Designing a minibinder for a Roadblock/LAMTOR2 domain protein

A binder for the Roadblock/LAMTOR2 domain-containing protein from Caballeronia faced a mixed chemical problem. The site combined a sheet bearing aromatic and small nonpolar residues with arginines, acidic side chains and exposed loop backbone. Covering such a surface means shielding its oily parts from water without stranding its polar groups. All structures and outcomes here were computed by prediction, not measured in an assay.

The target sequence, possibly one domain of the protein: MTINSEVASEPQESPPESLRTLAAHLERALDAGRNVVLMRRDAESFSVCLGNPENEDDKLKSLGTLTASTVNEILESTRAGANRLSVGDEEYRFFRSFTQIDNVGAVVFAPA

The starting binder, 80 residues long: NEEEKKELEKKIYREVLFKVFDRLEKLSPEEIEKQKDEIYDDAIKELESRGVDSPIFKDQIKNPIRNAIQAIDKIIKANQ

Backbone model:
């Protein structure tokens, strides 16, 4: 049995892949003037969309999917309301909220 | 060149957006409602003073104000 008294250190202080993924989507949302919207697709995945769920005329645009594990990591690393998140050399500022779209729960990351 | 101009405007827009966020995250919902027109006007003035006159960016600068109100309003309702 090996006892490891030292925390394994990364060669650089790299952000988790989940946060790098969120940052990439936040960049797309900033460029489009939209929000990142996560909606559960099934037990193991979420759909990632761009849009403004408060505006019925603004159709959600699918960007792909994320695993539920990745989404859970994102939720554990962020808070409801105002967030400041450093990913690499970039700082992201956004509001996280929850809403419903056609009776489906949606987590909204609204960049600022 | 048009591509360079678009990149500069985008950079300026994001800098102004950060200043708006910094003001909003410190305010209560009541303070945001009282100050939202001033925050918006100050942001628009800064964009214009730095050469950004795009209707798209002027409309988009409303997003952080709207988003802060929505996020804070949901927190208040959860506490009631």
């Amino acid at each position: 049995m090996t006892i490891n008294s030292e925390v394994a250190s990364e060669p650089q202080e790299s952000p988790p892949e989940s946060l790098r993924t969120l940052a990439a989507h936040l960049e797309r949302a900033l460029d489009a003037g939209r929000n990142v919207v996560l909606m559960r697709r099934d037990a193991e995945s979420f759909s990632v969309c761009l849009g403004n769920p408060e505006n019925e005329d603004d159709k959600l645009k699918s960007l792909g999917t994320l695993t539920a594990s990745t989404v859970n990591e994102i939720l554990e690393s962020t808070r409801a309301g105002a967030n400041r998140l450093s990913v690499g050399d970039e700082e992201y500022r956004f509001f996280r909220s929850f809403t419903q779209i056609d009776n489906v729960g949606a987590v909204v990351f609204a960049p600022a | 060149n048009e591509e360079e101009k678009k990149e500069l405007e985008k950079k300026i827009y994001r800098e102004v957006l950060f200043k708006v966020f910094d003001r909003l995250e410190k305010l209560s919902p009541e303070e945001i409602e009282k100050q939202k027109d001033e925050i918006y006007d100050d942001a628009i003035k800064e964009l214009e003073s730095r050469g950004v006159d795009s209707p798209i960016f002027k409309d988009q600068i409303k997003n952080p104000i709207r988003n802060a109100i929505q996020a804070i309003d949901k927190i208040i309702k959860a506490n009631q």

The binder met the target through helices 1 and 3. A script made substitutions in the best design so far, called the template, and each new design was compared with that template. Substitutions always refer to the binder.

Design 1. The first substitutions were F18K, Q60L, I72Q and K74R. F18 had rested against target R93 and Q60 against target G33, while I72 had no lasting contact and K74 grazed target F98 and T99. The result was a large predicted gain, and all four entered the template. R74 formed a salt bridge with target E54 and a hydrogen bond to target S97. K18 paired with target E90 and made backbone-mediated hydrogen bonds with target E91 and R93. With L60 and Q72 only brushing the surface, these polar links were the likeliest explanation.

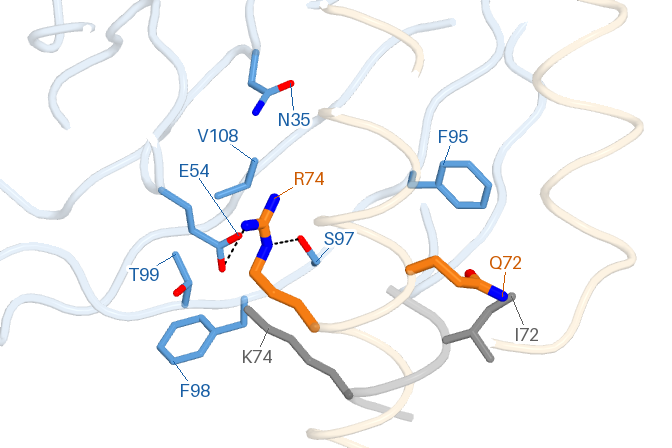
K74R and I72Q near target E54, F95 and S97, with old side chains gray, new ones orange and target residues blue. Each close-up shows one of several predicted models, with close polar atoms joined by dashes; the text counts only contacts that most of the models share.

Design 2. L60F was paired with N67Q. L60 had skimmed target residues 30 to 33, and N67 had hydrogen-bonded to target N35, N52 and the G33 backbone. A predicted loss followed. F60 lay against target G33 and Q67 against target A110, but the hydrogen bonds from position 67 were gone. Glutamine's extra methylene may have carried the amide past its partners.

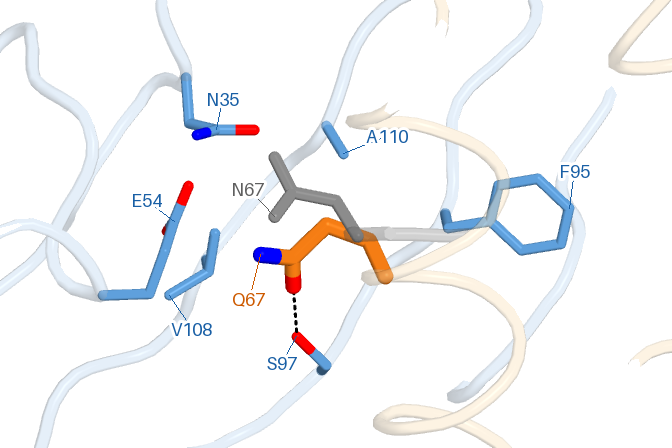
N67Q near target N35 and A110, with the old binder laid onto the new pose.

Design 3. Next came Y13H, R14Y, L17I and L60Y. R14 had formed salt bridges with target E27 and D31, L17 had leaned on target A112, and Y13 and L60 had lightly touched target L30. The predicted loss was large, and the binder could not be placed reliably. Removing a positive charge beside two acids was a plausible cause, though any of the four could have contributed.

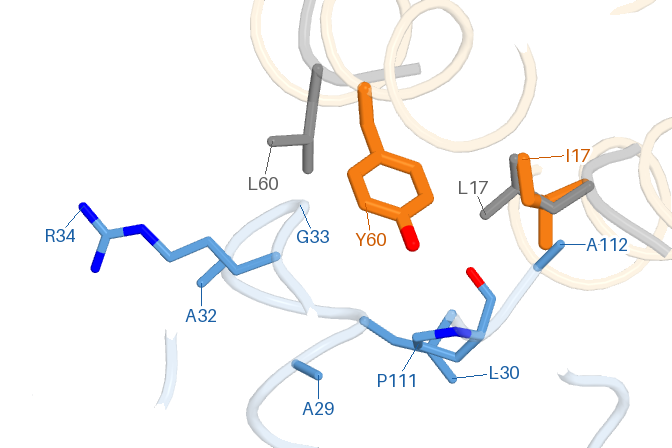
L60Y and L17I near target L30, G33 and A112, with the variant laid onto the template's pose.

Design 4. F21L and E25P both fell in helix 1. F21 had nestled among target A82, R84, R93, F94, F95 and A112, and E25 had touched target A82 and F95 while pairing with R84. This brought a large predicted loss, with no dependable binding arrangement. Leucine offers less surface than a phenyl ring and proline interrupts a helix's hydrogen bonding, so either could have been responsible.

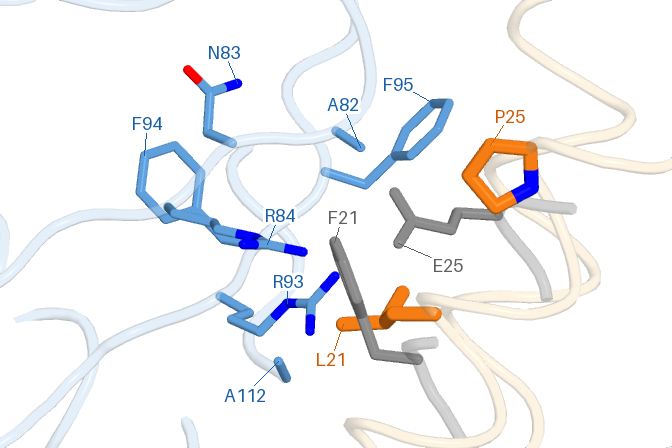
F21L and E25P near target A82, R84, R93 and F95.

Design 5. L60F returned, with A68L and I75M. L60 had grazed the target around G33, A68 had sat on target F95, and I75 had covered target G81, F95 and S97. Together they gave a large predicted loss. F60 met target D31 and L68 reached target F95, A110 and A112, but M75 kept only target G81. The binder's N67 also lost its hydrogen bond to target N35, so the new shapes may have unsettled helix 3.

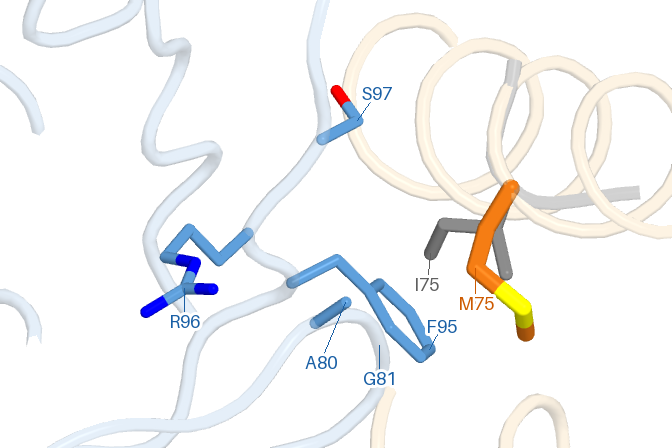
I75M near target G81, F95 and S97.

Design 6. R14H, E25V and I75Y replaced two salt-bridging residues, R14 (to target E27 and D31) and E25 (to target R84), and the isoleucine over target G81, F95 and S97. The design suffered a large predicted loss. Neither H14 nor V25 kept a salt bridge, and Y75 shifted to target A80 and G81. Histidine, short and mostly neutral, was probably a poor stand-in for arginine.

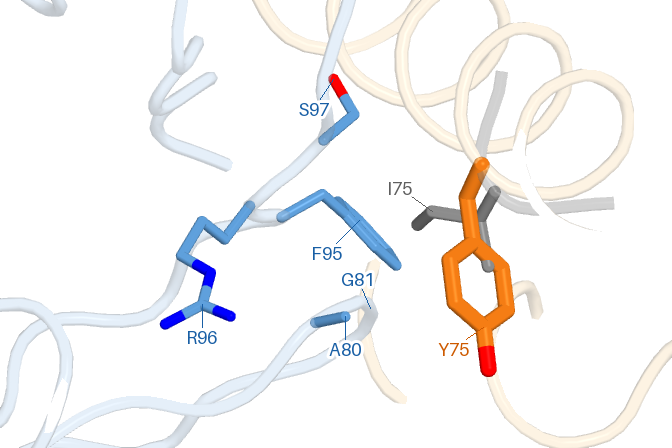
I75Y near target A80, G81, F95 and S97.

Design 7. K18Q came with Y40I and I61A. K18 had engaged target E90, E91 and R93, whereas Y40 and I61 had no regular partner on the target. The outcome was a large predicted loss. Q18 held just a hydrogen bond to target R93, and the binder's L17 lost touch with target A112. The two substitutions away from the interface may have disturbed the binder's own packing, so position 18 could not be singled out.

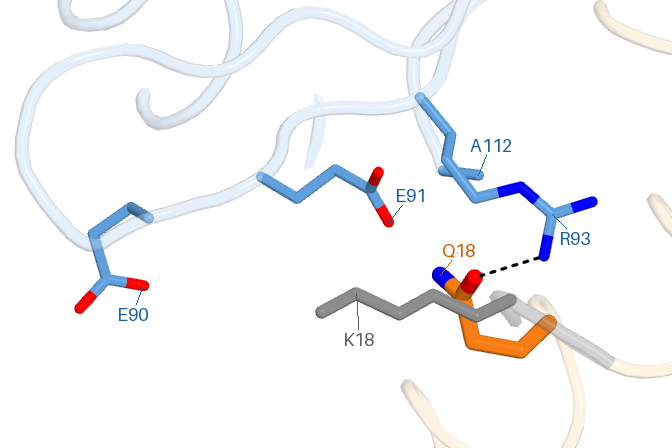
K18Q near target E90, E91 and R93.

Design 8. This design combined F21Y, D22T and L60W. F21 had lain between target R93 and F95, D22 had paired with target R84 and R93, and L60 had made only glancing contact. No trustworthy complex emerged, and the predicted loss was large. A hydroxyl in a snug site, a missing negative charge and a bulky indole were all possible causes.

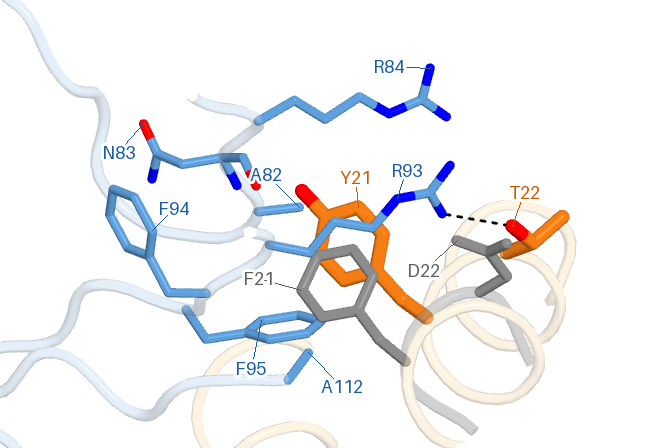
F21Y and D22T near target R84, R93 and F95.

Design 9. F21V, L60I and I75A altered the ring beside target R93 and F95, the leucine skimming target G33 and the isoleucine over target G81 and S97. They produced a large predicted loss. I60 settled against target D31, A32 and G33, but V21 retained only target R93 and A112, and A75 had no stable contact. Valine was probably too small to fill the ring's place.

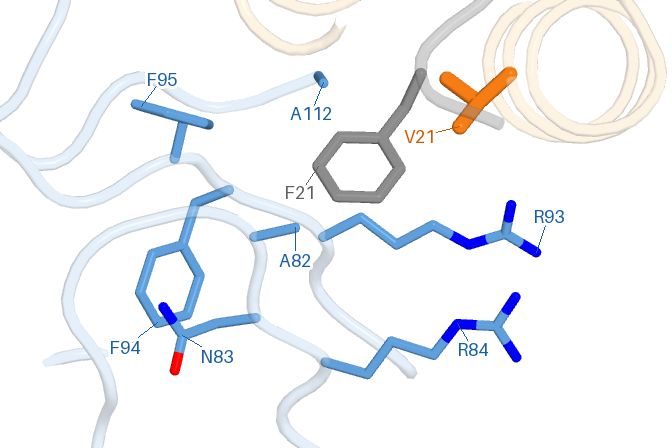
F21V near target R93, F95 and A112.

Design 10. K10L changed the lysine paired with target D31, and F21E the ring resting on target F94 and F95. A large predicted loss left the binder's position uncertain. Burying a carboxylate against nonpolar residues is costly, which may explain it, although the lysine's charge was removed too.

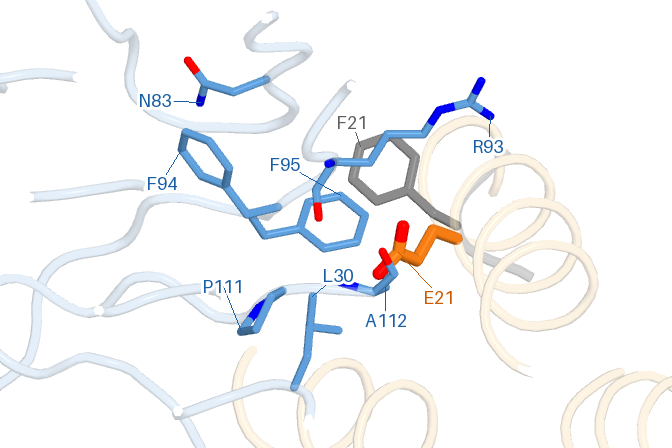
F21E near target R93, F94 and F95, with the variant laid onto the template's pose.

Design 11. L24Y, Q72N and R74D were tried together. L24 had pressed on target F95, Q72 had brushed it, and R74 had engaged target E54, S97 and T99. The design showed a predicted loss and docked differently. Y24 stayed on target F95, N72 met target F98, and D74 found no consistent partner. Placing an acid where arginine had paired with target E54 likely disfavored the earlier arrangement.

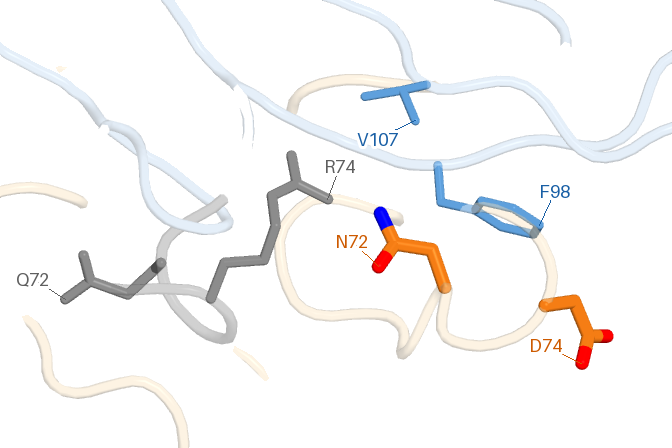
R74D and Q72N with target F98 and V107, the old binder laid onto the new pose.

Design 12. A68M and I75V changed two residues that had touched target F95, with I75 also reaching target G81 and S97. The pair delivered a predicted gain and joined the template. M68 spanned target F95 and A112, while V75 fitted against target A80, G81 and S97. Flexible methionine may have filled space more comfortably than the leucine of design 5, and compact valine may have suited the small residues opposite it. Neither was tested alone.

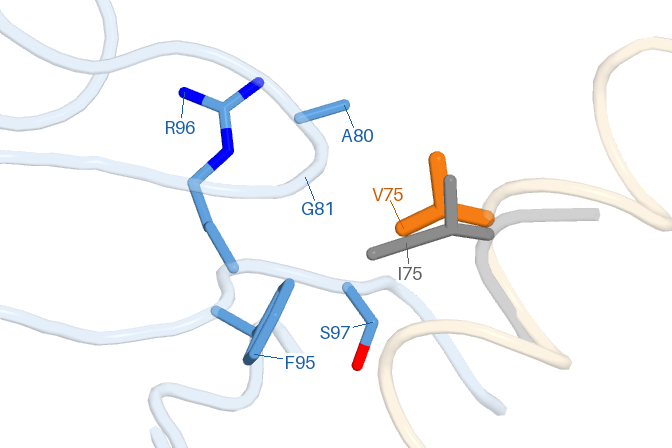
I75V near target A80, G81 and S97.

Design 13. K10R, L17F, M68F and A71L each added bulk. K10 had paired with target D31, L17 and M68 had touched target A112, and M68 and A71 had rested on target F95. The predicted loss was large. The new residues all made contact, with R10 keeping the salt bridge and F68 and L71 lying on target F95. However, the binder's F21 lost its contact with that ring, suggesting that the larger side chains had crowded it out.

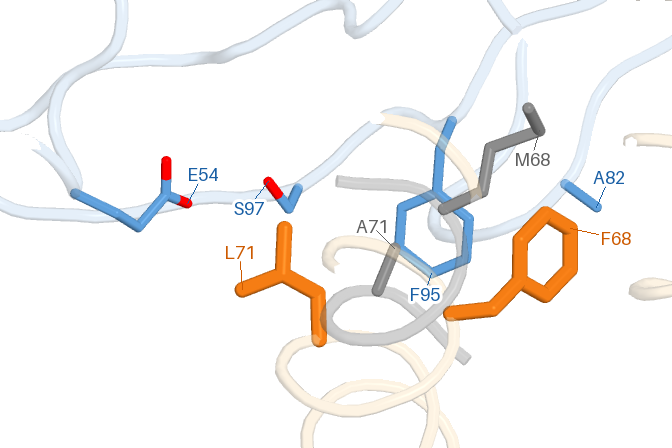
M68F and A71L near target A82, F95 and S97, with the old binder laid onto the new pose.

Design 14. R14E, E25Q and A71M replaced the partner of target E27 and D31, the partner of target R84 and the alanine against target F95. There was a large predicted loss, and the binder found no convincing position. Repulsion between E14 and the two target acids was a likely factor, perhaps with crowding at position 71.

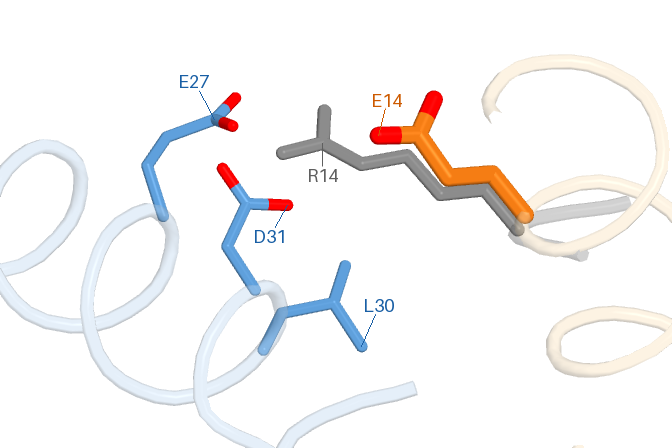
R14E near target E27, L30 and D31, with the variant laid onto the template's pose.

Design 15. The substitutions were K18D, E25Y, P64S and V75A. In this template K18 had contacted target R93, E25 target R84, P64 target G33, and V75 target A80, G81 and S97. The prediction was essentially unchanged, and the template stayed. D18 formed a salt bridge with target R93 and Y25 lay on target A82, while S64 and A75 made only faint contact. Gains and losses may have cancelled, but neither K18 nor E25 appeared indispensable.

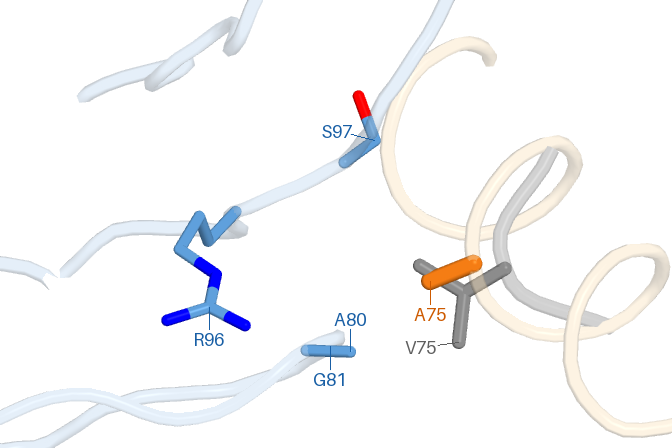
V75A near target A80, G81 and S97.

Design 16. Q70G and V75M changed the glutamine against target E54 and the valine against target A80, G81 and S97. A large predicted loss came with a shift in the binder's position. Neither new residue held a contact, and the binder's R14 lost its salt bridge to target D31. Glycine may have weakened the helix, and methionine at 75 had also accompanied a loss in design 5.

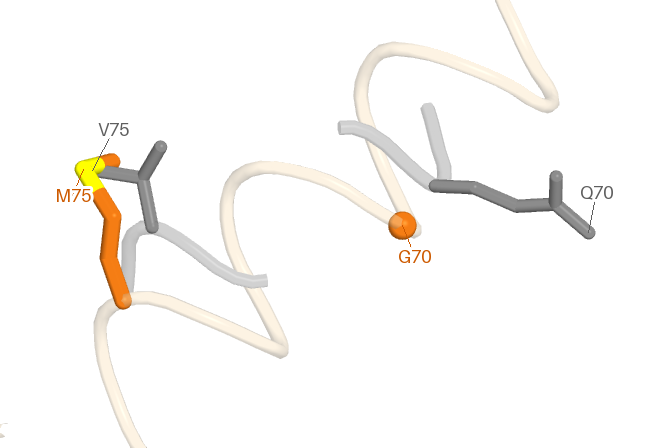
V75M and Q70G with the old binder laid onto the new pose and no target residue close enough to draw.

Design 17. E25L, P64K and Q72I replaced residues that had paired with target R84, touched target G33 and rested on target F95, respectively. This yielded a predicted gain, and all three were kept. L25 covered target A82 and F95, and I72, the starting residue restored, also lay on target F95. K64 ran along target G33 and P111 and hydrogen-bonded to the backbone of target R34 and P111. Better nonpolar cover and the new hydrogen bonds probably outweighed the lost salt bridge.

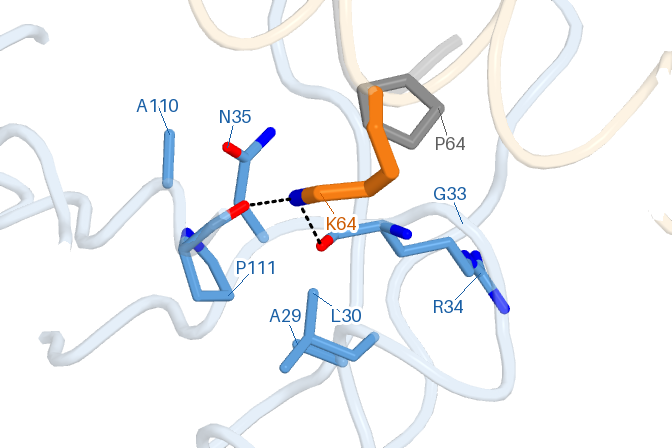
P64K near target G33, R34 and P111.

Design 17 was the best overall, a large predicted gain over the start with a confidently modelled interface. It carried F18K, E25L, Q60L, P64K, A68M, K74R and I75V.

The final sequence: NEEEKKELEKKIYREVLKKVFDRLLKLSPEEIEKQKDEIYDDAIKELESRGVDSPIFKDLIKNKIRNMIQAIDRVIKANQ

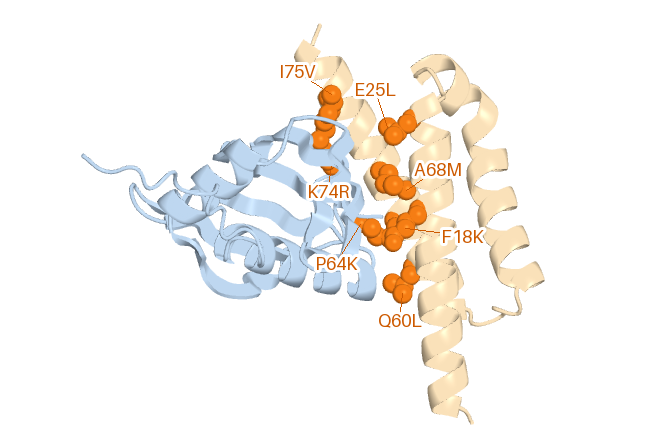
The final complex, with the target pale blue, the binder pale orange and side chains that differ from the start as orange spheres.

The predictions favored a nonpolar center built around target F95. The binder's F21 was its most widely connected residue, supported by L25, M68, I72 and a small A71, with L17 on target A112 and a compact V75 against target G81 and S97.

Around that center, they favored polar groups matched to the target. These were the binder's K10 and R14 for the acidic patch at target E27 and D31, D22 for target R84 and R93, and R74 for target E54 and S97. The binder's short N67 amide and long K64 side chain supplied hydrogen bonds to the backbone at target G33, R34 and P111. Position 18 appeared more tolerant, accepting lysine or aspartate beside target R93.

The predictions disfavored replacing the binder's F21 or R14, lengthening N67, putting an acid at 74, and placing aromatics at 60 or larger side chains at 71 and 75. Proline at 25 and glycine at 70 also accompanied losses. Every design changed several residues at once, so these preferences remain inferences, best supported where they recurred.